Biochemist: The target is a peptidase S24/S26A/S26B/S26C domain-containing protein from Comamonadaceae.

Target sequence: MVMIPTTVPVNRYTFALRVQGDSMEPRFTEGMLLIVEPELDPQPGDYVIVKNGSEETTFKQLIKDGADWYLKPLNPRYPIRALGKDTIVGVVRGVTEQFR

Starting nanobody, numbered sequentially along the chain: QVKLQESGGGLVQPGGSLRLSCASSVPTSSLIFMGWYRQAPGKQRELVAGIVLLGETVYADSVKGRFTISRDDAKNTVFLQMNSLTTEDTAVYYCNALGRIGVRKQEYWGQGTQVTVSS

The two are predicted to dock like this:
């Protein structure tokens, strides 16, 4: 069971995910736990969890440009991509570190 | 048109078991959350169990240890295994799902299936 800090709002669908890889560096590093809220409607600038057609789960920043939505990785080595048909699983509301 | 179709309800004696199924007309791999709510006569509808797309589950305290939710994306179905049933579990059980089109959430409900626990 993953403990969720009491200062982050918790709803019936709130869950935690562990960061894997380096696409969210330097802000979020491998091993961090992300608190995800599926029921919250995403807004421009939110950090979101997305699932693509290949069943891959990624962490991105949601950007709006005009009427179009884009997914921006925080690590500039990775490209910005259109939201397309990817599914936004939820909005990231907080982060915590797992201590050994 | 998204449809959730429940099955598996019925009459069972205290201590018995039932397995509810909810079949989805869209791929369950595209649904963020699937779960079960129940409503007994004169009471508010309450969450019984839920499972998010990435596998984490949630249960009402009153059913922990007795009920198990699972999903089978190959069958586009979510299941609720209900064991050690008591008369307090008598209710209409509703399948519920949360999806998303673009940035807008979409919520879906089944018609409900009656579970009656009676000696």
């Amino acid at each position: 069971m993953v403990m969720i800090p009491t200062t982050v709002p918790v709803n019936r669908y709130t869950f935690a995910l562990r960061v894997q890889g380096d696409s969210m560096e330097p802000r979020f590093t491998e091993g961090m736990l992300l608190i995800v809220e599926p029921e919250l409607d995403p807004q421009p600038g939110d950090y979101v969890i997305v699932k693509n057609g290949s069943e891959e789960t990624t962490f991105k920043q949601l950007i709006k440009d005009g009427a179009d939505w884009y997914l921006k990785p925080l690590n500039p080595r990775y490209p910005i991509r259109a939201l397309g048909k990817d599914t936004i699983v939820g909005v990231v509301r907080g982060v915590t570190e797992q201590f050994r | 048109q998204v449809k959730l179709q429940e099955s598996g309800g019925g009459l069972v004696q205290p201590g018995g078991s039932l397995r509810l199924s909810c079949a989805s007309s869209v791929p369950t791999s595209s649904l963020i959350f699937m779960g079960w709510y129940r409503q007994a006569p004169g009471k508010q509808r309450e969450l019984v169990a839920g499972i998010v797309l990435l596998g984490e589950t949630v249960y009402a305290d009153s059913v922990k240890g007795r009920f198990t939710i699972s999903r089978d994306d190959a069958k586009n179905t979510v299941f609720l295994q209900m064991n050690s049933l008591t008369t307090e579990d008598t209710a209409v059980y509703y399948c519920n799902a949360l999806g998303r089109i673009g940035v807008r959430k979409q919520e879906y409900w089944g018609q409900g299936t009656q579970v009656t626990v009676s000696s």

Structural biologist: All structures and changes in binding discussed here are predictions, not measurements.

Biochemist: The first round is R100L, in CDR3. What happens?

Structural biologist: Predicted binding is sharply reduced. In the template, our best design so far, Arg100 forms a salt bridge with the target's Asp41, hydrogen-bonds to the backbone of Pro38 and Ile88, and lies against Ile88. Leucine's side chain can make none of those polar links, which probably explains why the variant cannot be placed reliably.

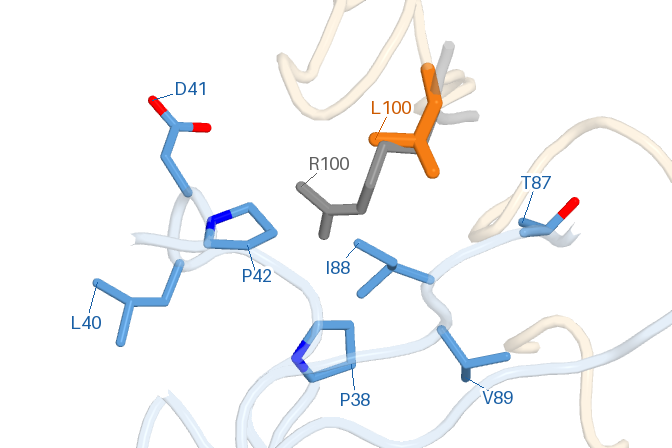
R100L near the target's Pro38, Asp41 and Ile88, with the old side chain gray, the new one orange and target residues blue. These views use one predicted model apiece and draw its polar contacts as dashes; the discussion ignores those that don't recur across predictions.

Biochemist: What about R100N with V103F, also in CDR3?

Structural biologist: The modelled interface deteriorates badly, leaving no dependable binding position. Asparagine is polar but lacks arginine's reach and charge. Phenylalanine may also crowd the target's Pro42 and Trp69, where Val103 rests. Either could be responsible.

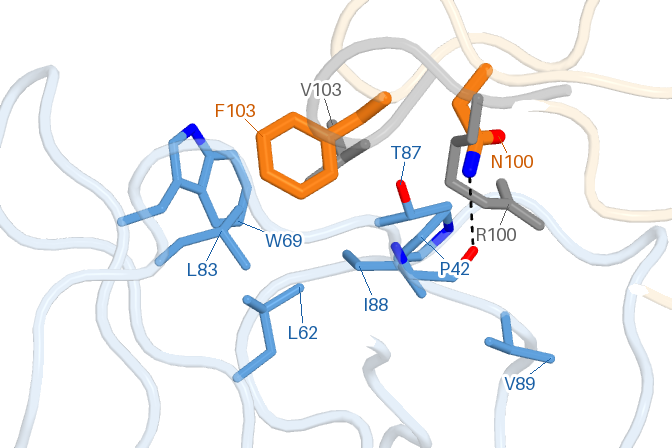
R100N and V103F near the target's Pro42, Trp69 and Ile88.

Biochemist: And I32H in CDR1 with E56L in CDR2?

Structural biologist: That is expected to be a much weaker binder, with an uncertain pose. Ile32 normally touches the target's Pro38 and Val89, a nonpolar patch that may suit histidine poorly. Glu56 lies against the target's Phe15, where leucine seems plausible, but the pair cannot be untangled.

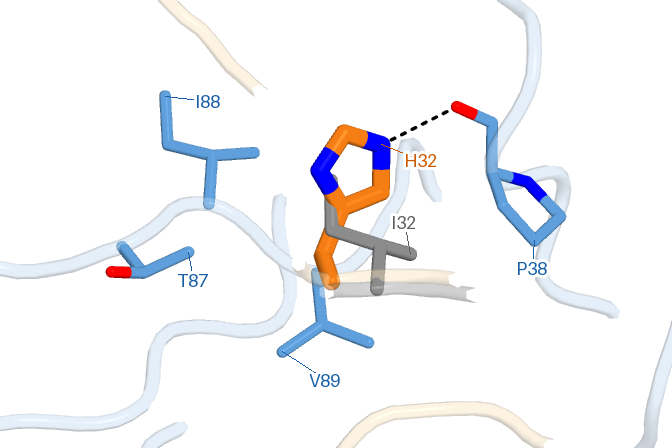
I32H beside the target's Pro38 and Val89.

Biochemist: How does N96T fare, at the base of CDR3?

Structural biologist: It is predicted to be harmless, though no improvement, so the template stays. Threonine gives up Asn96's hydrogen bond to the target's Tyr13, while the binder's Ile32 picks up contact with the target's Thr87. That hydrogen bond appears dispensable.

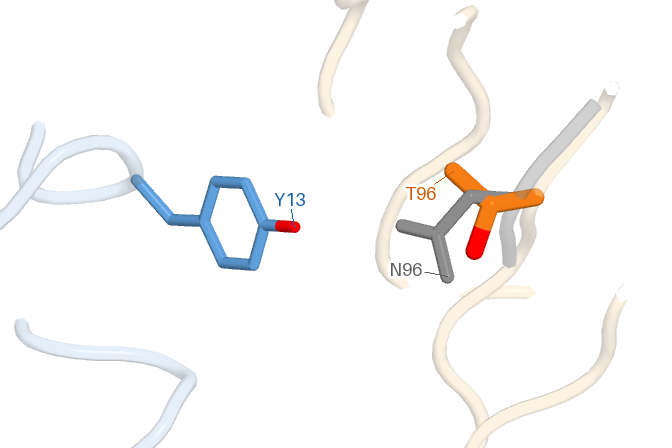
N96T beside the target's Tyr13.

Biochemist: What does Q106G do, farther along CDR3?

Structural biologist: The modelled interaction gets far weaker, and no trustworthy pose emerges. Contacts don't explain this, since Gln106 has no consistent partner on the target. Glycine might loosen the loop between the binder's Lys105, which engages the target's Glu39 and Asp41, and Glu107, which pairs with the target's Arg12.

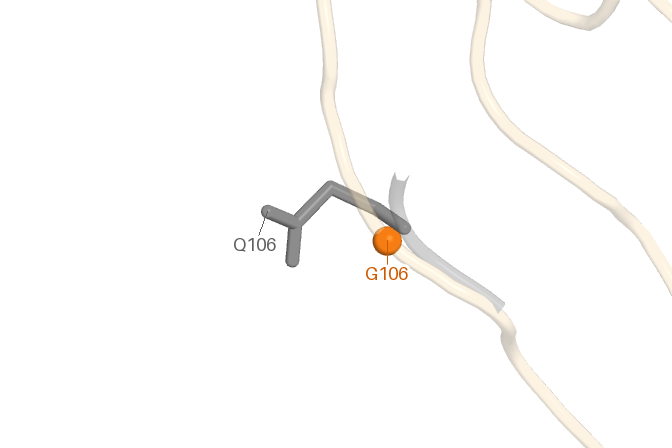
Q106G laid onto the earlier design's pose, with no target residue close enough to draw.

Biochemist: Suppose CDR3 takes R104E and K105F together.

Structural biologist: Predicted binding falls steeply, and the placement becomes unreliable. Arg104 only grazes the target's Asp41, but Lys105 lies along Glu39, hydrogen-bonds to its backbone and uses its own backbone to bond with Asp41. Removing positive charges and adding a negative one plausibly clashes with this acidic loop.

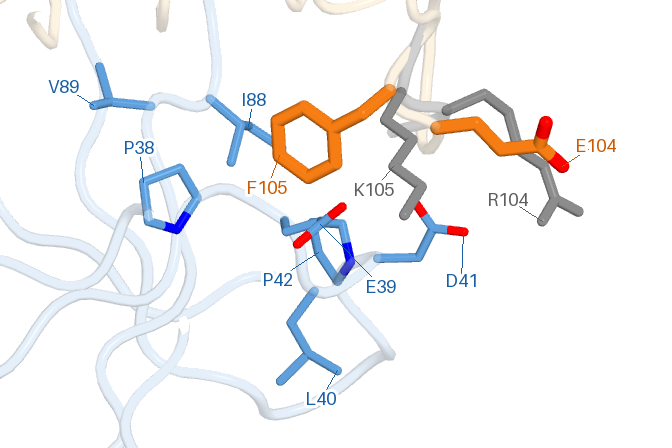
R104E and K105F laid onto the earlier design's pose, near the target's Glu39 and Asp41.

Biochemist: What about L54I, in CDR2?

Structural biologist: Predicted binding is essentially unchanged, and we keep the template. Leu54 sits against the target's Phe15, Leu17 and Thr57. Isoleucine loses Thr57 but retains the hydrophobic partners, which seems sufficient.

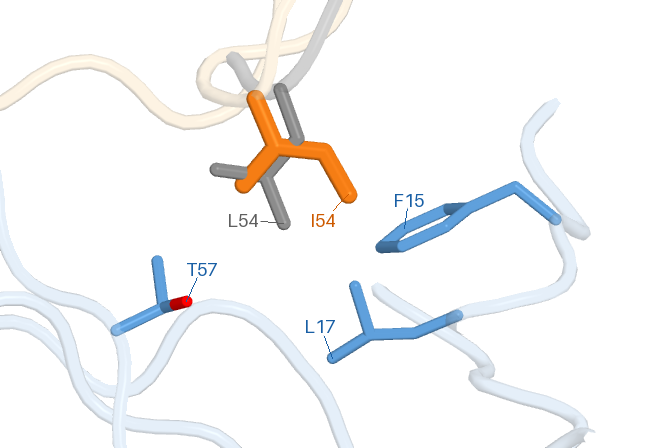
L54I beside the target's Phe15, Leu17 and Thr57.

Biochemist: This round combines L53F in CDR2 with R100W.

Structural biologist: The pair is predicted to be very harmful, with no convincing docking. Leu53 leans on the target's Lys51, and phenylalanine might fit differently there. Tryptophan cannot reproduce Arg100's salt bridge with the target's Asp41. Losing arginine alone was already costly, so this says little about position 53.

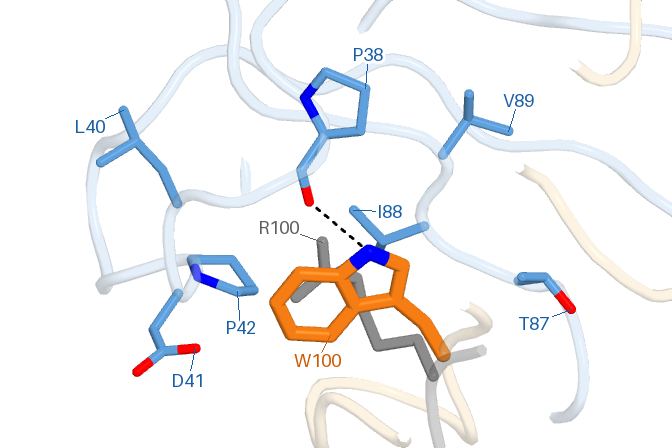
R100W near the target's Pro38, Asp41 and Ile88.

Biochemist: And V52F in CDR2 with K105H?

Structural biologist: We expect a far weaker binder, whose position is unresolved. Val52 just brushes the target's Phe15, and there may be no room for a ring. Histidine is shorter than lysine and mostly uncharged, so it may serve the target's Glu39 poorly. Neither replacement can be blamed separately.

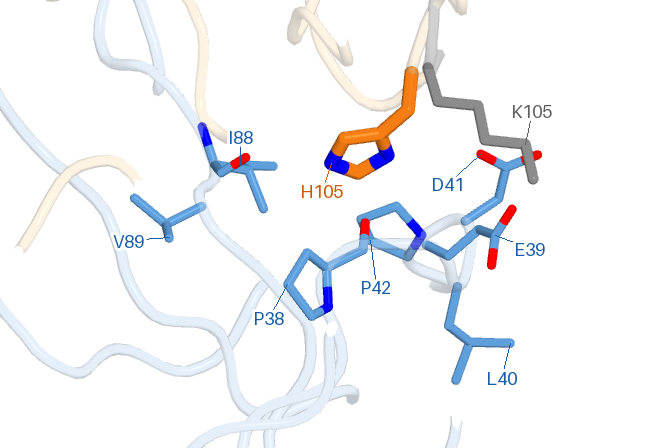
K105H laid onto the earlier design's pose, near the target's Glu39 and Asp41.

Biochemist: What comes of E56Q with G99E, in CDR3?

Structural biologist: The modelled interface improves, and this becomes the template. Gln56 stays against the target's Phe15 and adds a hydrogen bond to the backbone of Ala16; unlike glutamate, its amide can donate one. Glu99, like the glycine before it, has no steady partner, though it might stiffen the loop.

Nearby, Arg100 gains a hydrogen bond to the target's Leu40 backbone and contact with Pro42. The binder's Leu98 loses the target's Pro38, and Lys105 loses its backbone bond to Asp41. The credit belongs to both replacements jointly.

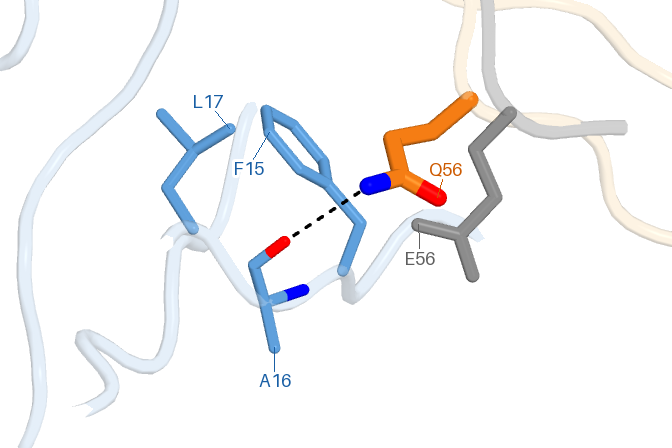
E56Q beside the target's Phe15, Ala16 and Leu17.

Biochemist: On that template, how do L54F and N96S do?

Structural biologist: The modelled interaction gets weaker, so neither is kept. Phe54 retains leucine's current partners on the target, Phe15, Leu17, Thr57 and Val89, and also reaches Ile49. Ser96 loses the hydrogen bond to the target's Tyr13. Threonine lost that without penalty, so the cause is unclear, but extra contact evidently guarantees nothing.

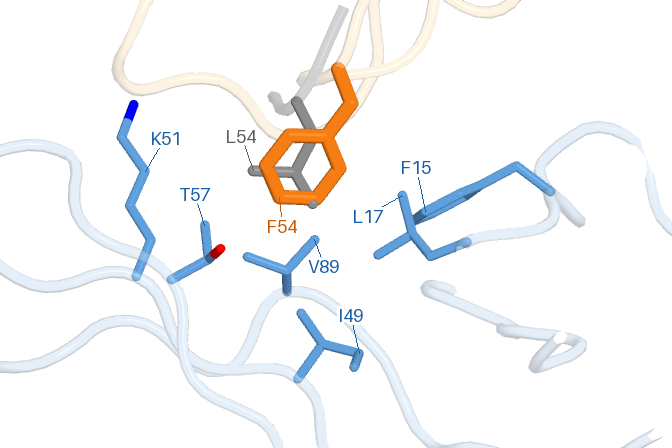
L54F among the target's Phe15, Leu17, Ile49, Thr57 and Val89.

Biochemist: What about I32L with K105Y?

Structural biologist: Predicted binding is greatly reduced, without a credible pose. Leucine changes the shape that Ile32 presents to the target's Pro38. Tyrosine removes the charge of Lys105, which in this template forms a salt bridge with the target's Asp41 besides engaging Glu39. I suspect the lost charge, though it isn't isolated.

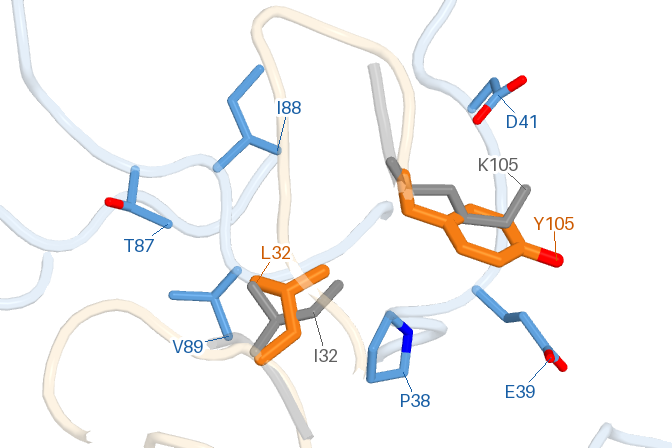
I32L and K105Y near the target's Pro38, Glu39 and Asp41.

Biochemist: And G102I alone, in CDR3?

Structural biologist: It is predicted to be helpful and joins the template. Gly102 merely skims the target's Leu83 and Ile88, whereas isoleucine settles against Trp69. Covering that aromatic surface with a nonpolar side chain is the likely benefit. Arg100 also gains contact with the target's Thr87, while Gln56 loses its bond to the target's Ala16.

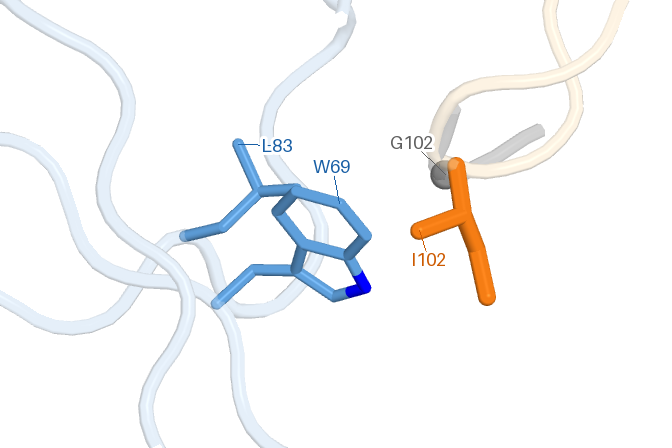
G102I beside the target's Trp69 and Leu83.

Biochemist: What does R104K change?

Structural biologist: Predicted binding stays about level, so the template stands. Both positive side chains make only glancing contact with the target's Asp41. Lys105 trades its salt bridge with Asp41 for a backbone hydrogen bond, while Ile32 and Arg100 lose the target's Pro38 and Thr87, respectively, with little net effect.

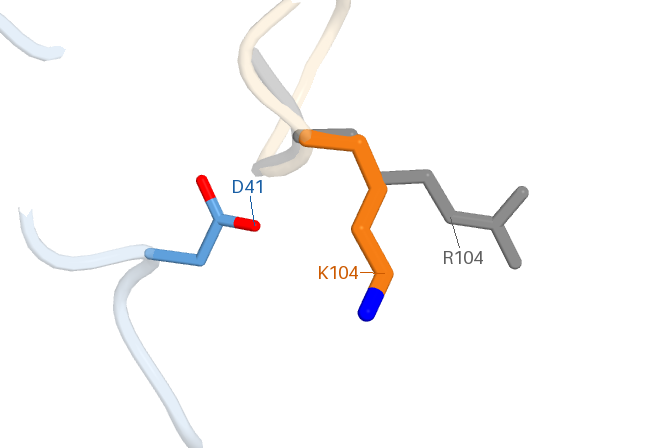
R104K beside the target's Asp41.

Biochemist: How about F33A in CDR1, together with N96T?

Structural biologist: This is expected to be a stronger binder, and both replacements carry forward. Ala33 still touches the target's Tyr13, as phenylalanine did, and position 96 only brushes it before and after. The binder's Val52 now reaches Tyr13, although framework Tyr37 loses its hydrogen bond there. Lys105 again swaps its salt bridge with the target's Asp41 for a backbone bond, and Arg100 leaves Thr87.

Removing the ring may let Tyr13 nestle in better. N96T alone was neutral, which points toward F33A, but that was on an earlier template.

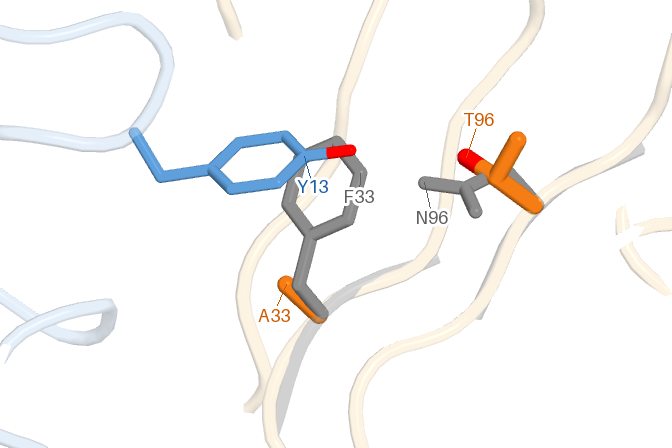
F33A and N96T around the target's Tyr13.

Biochemist: And R104S with K105R?

Structural biologist: The pair is predicted to be harmless but brings no gain, so it isn't adopted. Ser104 remains marginal to the target's Asp41. Arg105 preserves lysine's contacts with the target's Glu39 and Asp41 and adds a salt bridge to Asp41. A long, positive side chain at 105 seems enough, even without the charge at 104.

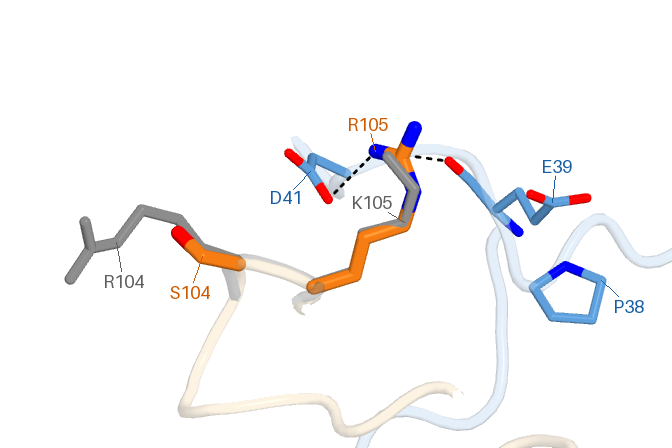
R104S and K105R near the target's Pro38, Glu39 and Asp41.

Biochemist: Which design is best overall?

Structural biologist: The one carrying F33A, E56Q, N96T, G99E and G102I. It is expected to be a much stronger binder than the start, although its modelled interface is only moderately certain.

Final sequence: QVKLQESGGGLVQPGGSLRLSCASSVPTSSLIAMGWYRQAPGKQRELVAGIVLLGQTVYADSVKGRFTISRDDAKNTVFLQMNSLTTEDTAVYYCTALERIIVRKQEYWGQGTQVTVSS

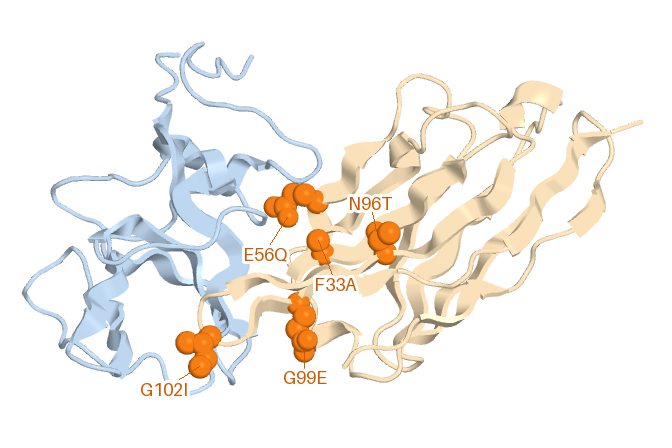
The whole final complex, with the target pale blue, the binder pale orange and side chains that differ from the start as orange spheres.

Biochemist: So what does this target want from a binder?

Structural biologist: The predictions favor positive charge facing the target's loop from Pro38 to Pro42: arginine at binder position 100, bonding to Asp41 and nearby backbone, and lysine or arginine at 105. The binder's Glu107 and Tyr37 hold the target's Arg12.

They also favor aliphatic side chains on the nonpolar patches: Ile102 and Val103 against the target's Trp69, Ile32 against Pro38, and leucine or isoleucine at 54 against Phe15 and Leu17. The binder's Ala33, Val52 and Leu98 meet the target's Tyr13, with the marginal Thr96 nearby. Gln56, beside the target's Phe15, is favored together with Glu99, while position 104 looks tolerant.

Avoid losing Arg100 or putting glycine at 106. Be wary of rings at binder positions 32, 52, 53, 54, 103 and 105, although each appears only alongside another replacement, so those warnings are less certain.